# A minibinder against a VOC domain-containing protein

The surface this binder covers on its target, a VOC domain-containing protein, is made mostly of loops, with a short helical stretch and several strand residues. Aromatic side chains lie among acidic ones, and the 87-residue minibinder meets them chiefly with its third and fourth helices.

Target sequence: MMKQKANGIGGIFFRARNPQKLGEWYREHLGVGGECEGVWQQESGYTVFAPFPADTDYFGRDTQQFMLNFRVGDLDAMIAQLKAAGIEVETRAEWDSEVGRFARVVDPEGNPVELWEPAVG

Starting binder sequence: SLNMSKEERIALLRELLDVVRSTPAEDLAKLIKFFKKKLAKAEDDFEKKVLSILVKMAEKGYEAGDDPALVGRIIIRINVAIHEQQQ

Folding the sequences together gives this model.
């Protein structure tokens, strides 16, 4: 018998104080969730699935069970777009590496979100 | 290959990933010590290259005040390296 395995992440569900408003923020500013009310047909690319130690500080707050990391095609353009919308964007020189470039934002409900421009080639 | 097969390279990378994910509080000083000790004993070119990169990344995080984001970068780097070996 061939061992079964999952084909990919089919959904990410998390709690929000105002789910409609939060969902609209992700769609408007990051394009997450797609253009219409349905499913998000995302671009292909690497997805890293990695549990971290329970005491990690990487997710920003100890109440964060996980942190979303979204691939972006042009990080400089995305940062400019976010800043033009009045959204604070954190960058640090040490975050850039052979795996790509990174930025961090905080959504309207305080959840940290990482943006990743992969250096896949 | 010269010293390590693809399977051996993947096994090394998974070992490194396990060490990183099991290091409490993302202690970058401890990771630096581990990677440097392993690098000093490395004879294979692939192992030397990977460990050199990981030391550099961990040192950047340590020098930035134990920035936990660099642990995330290290985990991504190891996973990408595993993928590259499977190609």
């Amino acid at each position: 018998m061939m061992k079964q395995k999952a084909n990919g992440i089919g959904g990410i569900f998390f709690r929000a104080r105002n789910p409609q408003k939060l969902g609209e923020w992700y769609r408007e500013h990051l394009g997450v969730g797609g253009e219409c009310e349905g499913v998000w047909q995302q671009e292909s690319g690497y997805t890293v699935f990695a549990p971290f130690p329970a005491d990690t500080d990487y997710f920003g707050r100890d109440t964060q069970q996980f942190m979303l990391n979204f691939r972006v095609g042009d990080l400089d353009a995305m940062i400019a777009q976010l800043k033009a919308a009045g959204i604070e964007v954190e960058t640090r020189a040490e975050w850039d590496s052979e795996v790509g470039r990174f930025a961090r934002v905080v959504d309207p409900e305080g959840n940290p979100v990482e943006l990743w421009e992969p250096a896949v080639g | 290959s010269l010293n390590m097969s693809k399977e051996e390279r993947i096994a090394l990378l998974r070992e490194l990933l396990d060490v990183v994910r099991s290091t409490p509080a993302e202690d970058l000083a401890k990771l630096i010590k581990f990677f440097k000790k392993k690098l000093a004993k490395a004879e294979d070119d692939f192992e030397k290259k990977v460990l050199s990169i990981l030391v550099k990344m961990a040192e950047k995080g340590y020098e930035a005040g134990d920035d936990p984001a660099l642990v995330g970068r290290i985990i991504i780097r190891i996973n990408v390296a595993i993928h590259e070996q499977q190609q």

All structures and binding outcomes here are computational predictions, not measured results. Each variant is compared with the parent sequence, the best design up to that point. Mutations are always in the binder.

## Helix 4 and the central aromatic patch

With histidine in place of Arg73, the first variant ranks better. The arginine forms a salt bridge to target Glu114 and hydrogen bonds to target Tyr58 and the Trp95 backbone. Histidine hydrogen-bonds to the same glutamate and rests against target Tyr58, Trp95 and Phe102. A compact polar ring plausibly suits this aromatic site with its nearby carboxylate, and His73 joins the parent sequence.

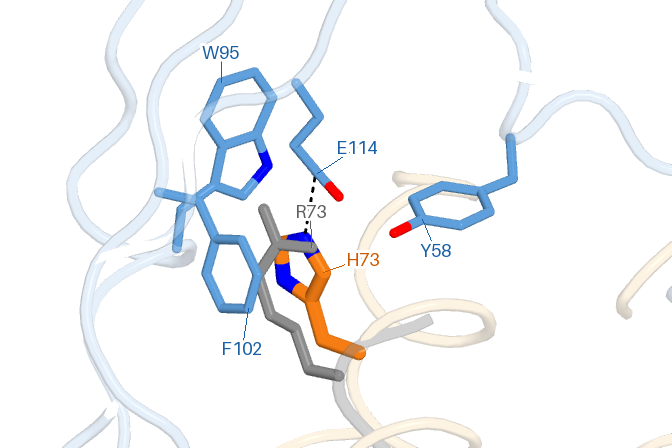
Histidine (orange) in place of Arg73 (gray), with target Tyr58, Trp95, Phe102 and Glu114 in blue. These views use one predicted model apiece and draw its polar contacts as dashes; the text follows the consensus of the predictions, so the two can differ.

Isoleucine in place of Gly72 is predicted to diminish binding. Glycine only grazes target Phe52 and Tyr58, whereas isoleucine presses on target Phe52 and Met67. Binder Ala25 and Glu26 lose their hydrogen bonds to target Asp55 and Thr56, so the added bulk may change how the binder sits.

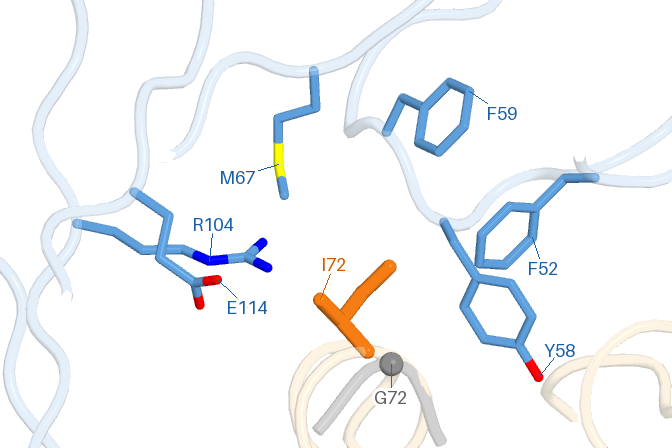
Isoleucine in place of Gly72, near target Phe52, Tyr58 and Met67.

Glutamate in place of Ala69 underperforms in silico. It keeps alanine's contacts with target Tyr58 and Trp95 and adds a salt bridge to target Arg104. However, the same hydrogen bonds from binder Ala25 and Glu26 disappear. The new charge pair apparently cannot pay for accommodating a longer side chain.

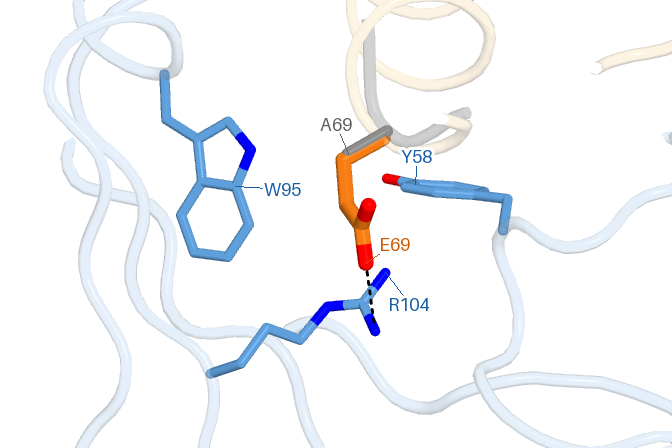
Glutamate in place of Ala69, with target Tyr58, Trp95 and Arg104.

With phenylalanine in place of His73, predicted affinity is lower. The new ring still lies against target Trp95 and Phe102, but gives up the contact with target Tyr58 and the hydrogen bond to Glu114. This suggests that histidine's polar nitrogens matter as well as its flat shape.

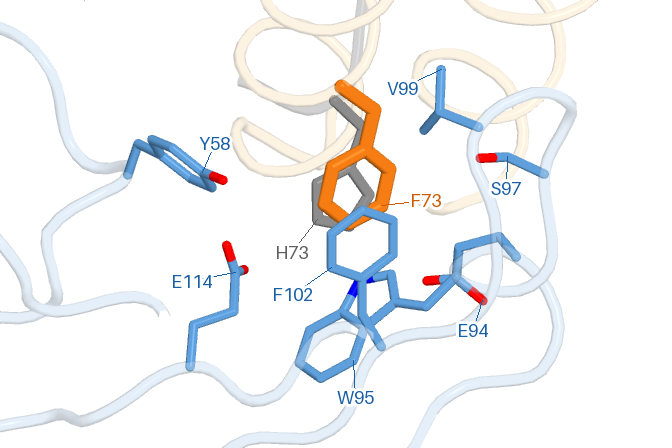
Phenylalanine in place of His73, among target Tyr58, Trp95, Phe102 and Glu114.

## Helix 3 and the connecting loop

A variant with glycine in place of Met57 and leucine in place of Ala64 ranks far worse. In the parent sequence, these helix 3 residues touch target Ser97 and Glu94, respectively. The variant cannot be placed reliably on the target, so there are no new contacts to read. Glycine might loosen the helix or leucine might crowd the interface, but their effects cannot be separated.

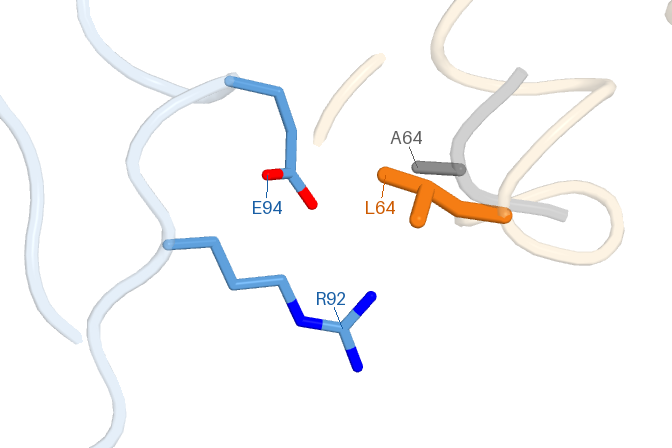
Leucine in place of Ala64, with target Arg92 and Glu94.

Serine in place of Asp67, in the loop before helix 4, is disfavored by the calculation. It preserves the hydrogen bond to target Trp95 and removes a negative charge near target Glu94, which looks helpful locally. The cost may lie farther off, where binder Ala25 and Glu26 let go of target Asp55 and Thr56.

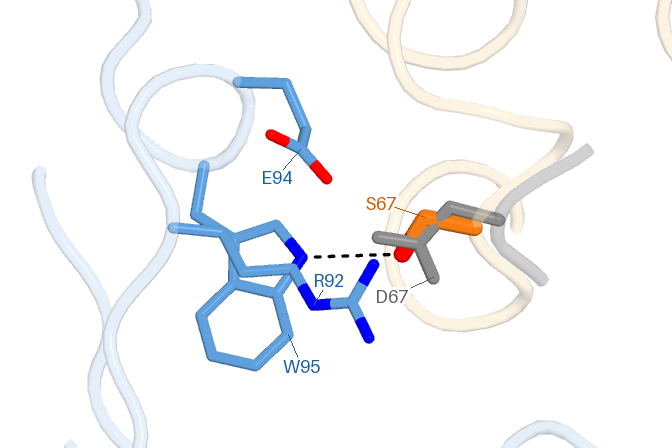
Serine in place of Asp67, beside target Arg92, Glu94 and Trp95.

## Helix 1 and the ends of helix 4

Together, methionine in place of Arg21 and tyrosine in place of His83 are predicted to boost binding. On helix 1, methionine settles against target Pro53, which arginine hardly reaches. Near the end of helix 4, tyrosine leans on target Tyr46, as histidine does. Either could improve nonpolar packing, and neither is tested alone. Both are carried forward.

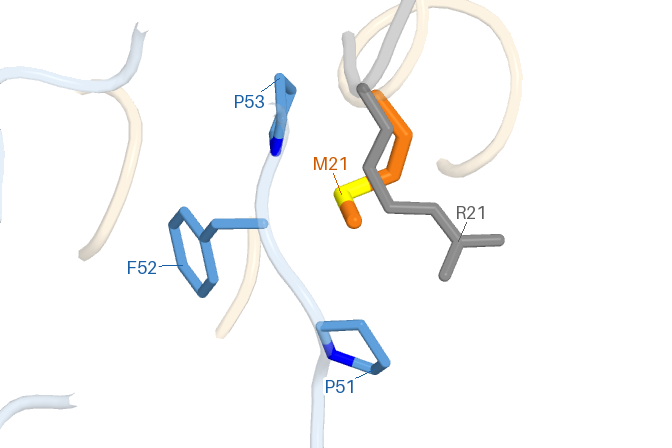
Methionine in place of Arg21, with target Pro51, Phe52 and Pro53.

Lysine in place of Pro68 ranks worse. Like proline, it touches target Asp57, but it forms no salt bridge, and binder Ala69 and His73 lose contact with target Tyr58. Proline often suits the first turn of a helix, and its rigidity may help here.

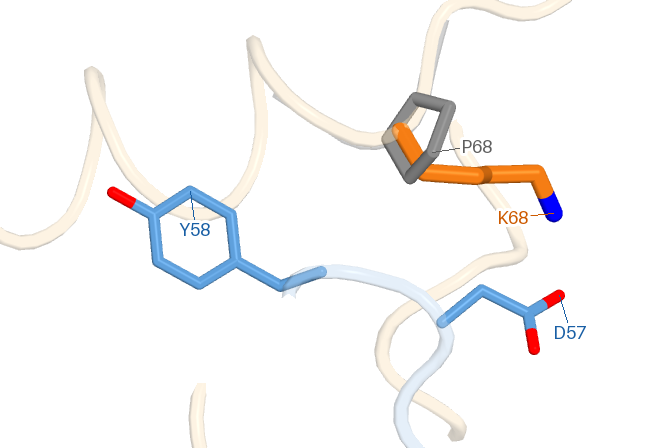
Lysine in place of Pro68, next to target Asp57 and Tyr58.

Tyrosine in place of Pro68 lowers predicted affinity. The ring leaves target Asp57 for target Gly60, Glu90, Arg92 and Trp95, hydrogen-bonding to the glutamate. These added contacts do not explain the result, though both mutations at this position fit a structural role for proline.

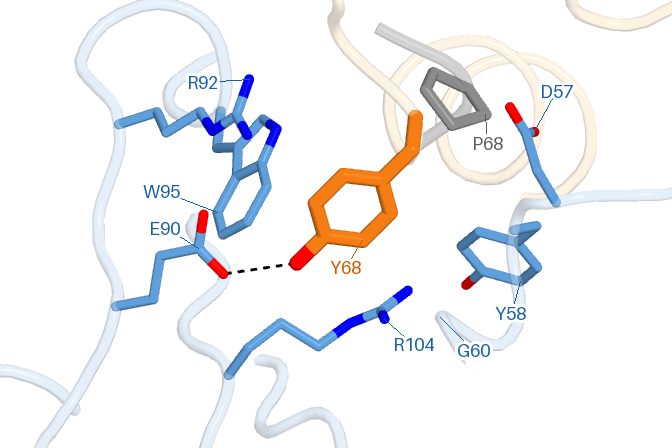
Tyrosine in place of Pro68, with target Asp57, Gly60, Glu90, Arg92 and Trp95.

## The face of helix 4 and the neighboring loops

The pairing of phenylalanine in place of Leu70 with alanine in place of Glu84 underperforms in silico. Phenylalanine retains leucine's contact with target Glu94 and also reaches Trp95, while alanine drops a marginal contact with target Tyr46. Binder Ala64 and Ala69 separate from target Glu94 and Tyr58, respectively. The larger ring may displace its neighbors, but either mutation could be responsible.

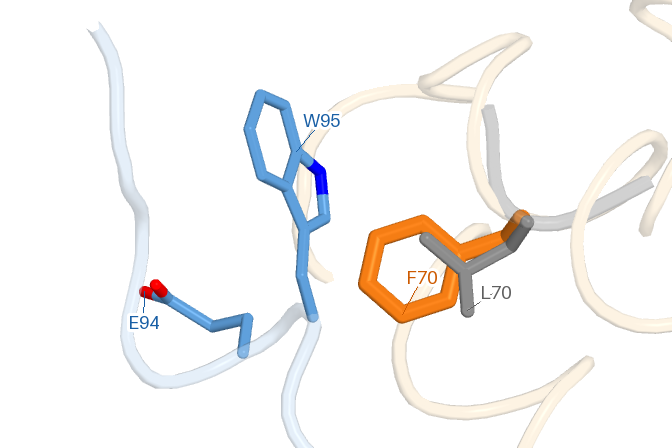
Phenylalanine in place of Leu70, beside target Glu94 and Trp95.

Alanine in place of Gly72 is disfavored by the calculation. Its methyl group makes fuller contact with target Phe52 and Tyr58, but binder His73 comes away from that tyrosine. Taken with the isoleucine variant, this suggests that the helix sits best with no side chain here.

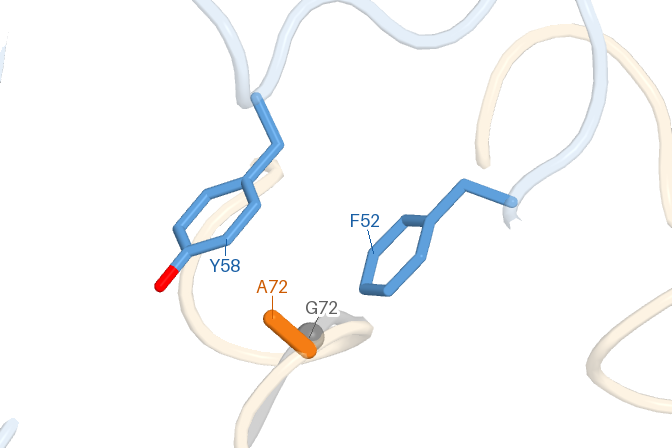
Alanine in place of Gly72, with target Phe52 and Tyr58.

With asparagine in place of Glu26 and valine in place of Ile75, the ranking is essentially unchanged. Asparagine removes a loop charge close to target Asp57, and the shorter valine only brushes target Phe52. Binder Met21 gains contacts along target Ala50, Pro51 and Phe52, while helix 4 loses contacts with target Asp57 and Tyr58. Gains and losses may cancel, and neither mutation is kept.

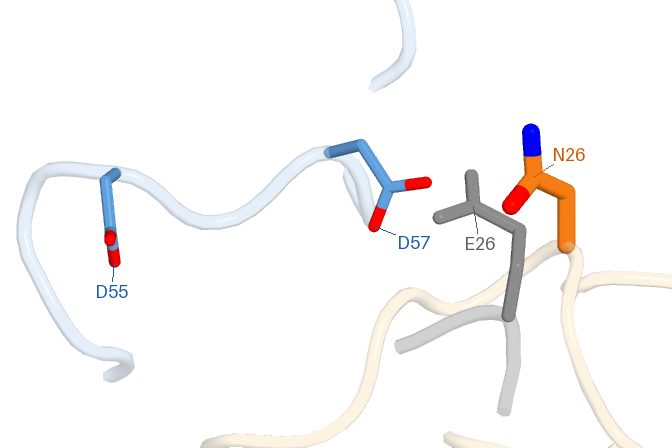
Asparagine in place of Glu26, near target Asp55 and Asp57.

Leucine in place of Ala69 is predicted to diminish binding sharply. It touches target Tyr58 and Trp95, as alanine does, and extends to target Arg104. No lost contact accounts for so large a drop. Since glutamate also ranks worse here, limited room is a reasonable inference.

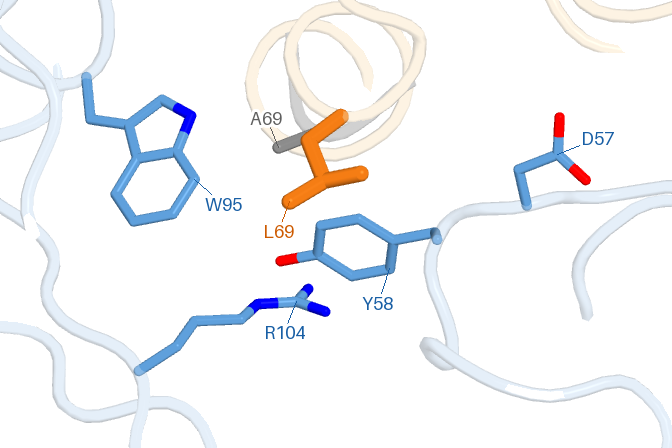
Leucine in place of Ala69, among target Asp57, Tyr58, Trp95 and Arg104.

## The flanks of the interface

A variant carrying lysine in place of Ile53 and valine in place of Ile75 outperforms the parent sequence in silico. On helix 3, lysine keeps isoleucine's contact with target Glu98 and adds a salt bridge, and binder Arg77 pairs with that glutamate too. Valine maintains the contact with target Phe52, now joined by binder Met21. Charge complementarity is an attractive explanation, since the earlier pair containing valine is neutral, but lysine is never tested alone. Both mutations enter the parent sequence.

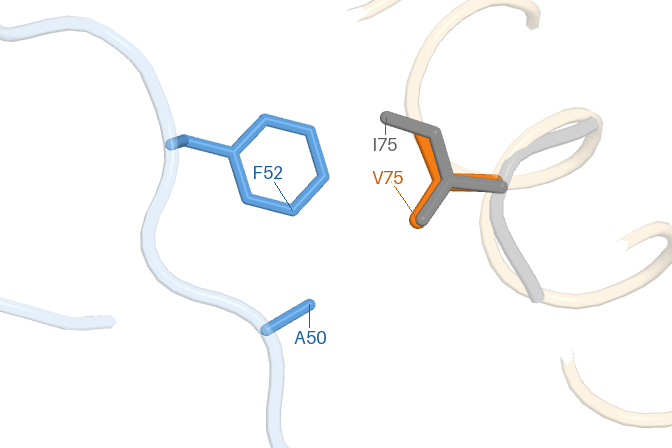
Valine in place of Ile75, with target Ala50 and Phe52.

Leucine in place of Met21, combined with phenylalanine in place of Arg77, leaves predicted affinity about the same. Leucine takes over methionine's contact with target Phe52. Phenylalanine stays against target Val99 but lacks arginine's contact and salt bridge with target Glu98. The mutations could each be neutral or could offset one another, and the pair is not adopted.

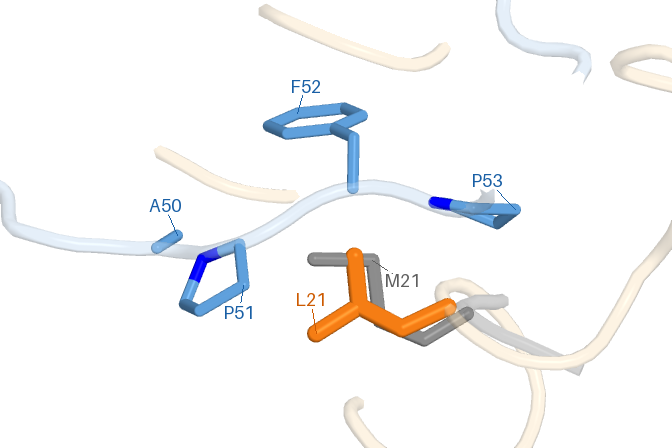
Leucine in place of Met21, alongside target Ala50, Pro51, Phe52 and Pro53.

Proline in place of Asp67 ranks far worse. The hydrogen bond to target Trp95, which even serine preserves, is gone, and proline makes no lasting contact with the target. Binder Glu26 also loses its hydrogen bonds to target Thr56 and the Asp57 backbone. Both the missing polar group and a constrained loop may contribute.

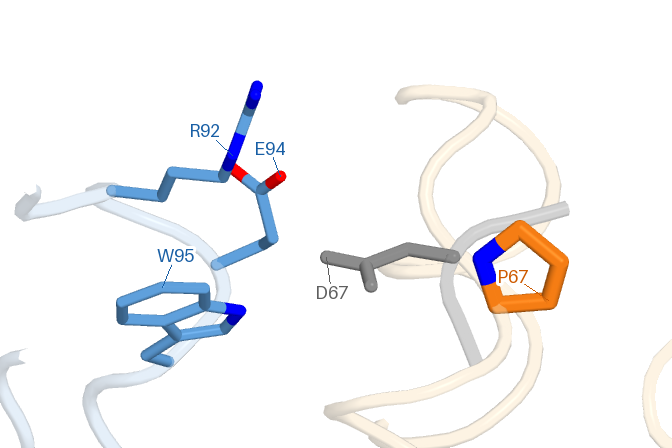
Proline in place of Asp67, with target Arg92, Glu94 and Trp95.

On its own, phenylalanine in place of Arg77 is favored by the calculation and is kept. It again gives up the salt bridge to target Glu98 while staying against target Val99. No new contact appears, so the gain may reflect a better match between a nonpolar ring and valine. By comparison, leucine at binder position 21 seems to cancel this benefit in the paired variant.

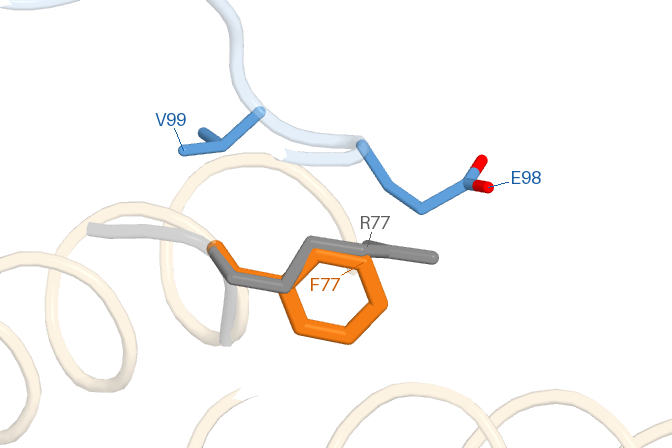
Phenylalanine in place of Arg77, beside target Glu98 and Val99.

## The whole interface

The best design overall ranks far better than the start, from which it differs by Met21, Lys53, His73, Val75, Phe77 and Tyr83.

Final binder sequence: SLNMSKEERIALLRELLDVVMSTPAEDLAKLIKFFKKKLAKAEDDFEKKVLSKLVKMAEKGYEAGDDPALVGHIVIFINVAIYEQQQ

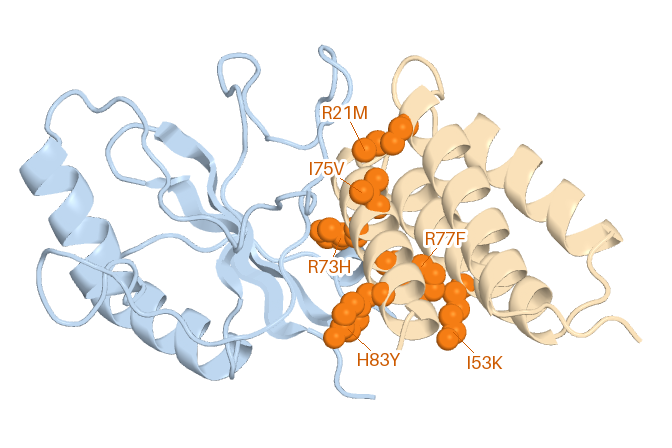
The final complex, with the target in pale blue, the binder in pale orange and the side chains that differ from the start as orange spheres.

The predictions favor an interface carried by helix 4, with a compact polar ring at binder position 73 that fits against target Trp95 and Phe102 while hydrogen-bonding to Glu114. They also prefer phenylalanine to arginine at position 77, beside target Val99. Binder Ile76 and Val80 add nonpolar contacts around target Trp116, though neither is varied.

On the flanks, the favored binder has methionine at 21 and valine at 75 against target Phe52, a positive charge at 53 facing target Glu98, and tyrosine at 83 on target Tyr46. These four mutations are gained in pairs, so their individual worth is less certain.

Around the start of helix 4, the calculation prefers the binder's hydrogen-bonding Asp67, rigid Pro68, and small Ala69 and Gly72. It argues against added bulk at 69 or 72, proline at 67 and a purely nonpolar ring at 73. In this region, a larger side chain that touches more of the target repeatedly ranks below the compact one it replaces.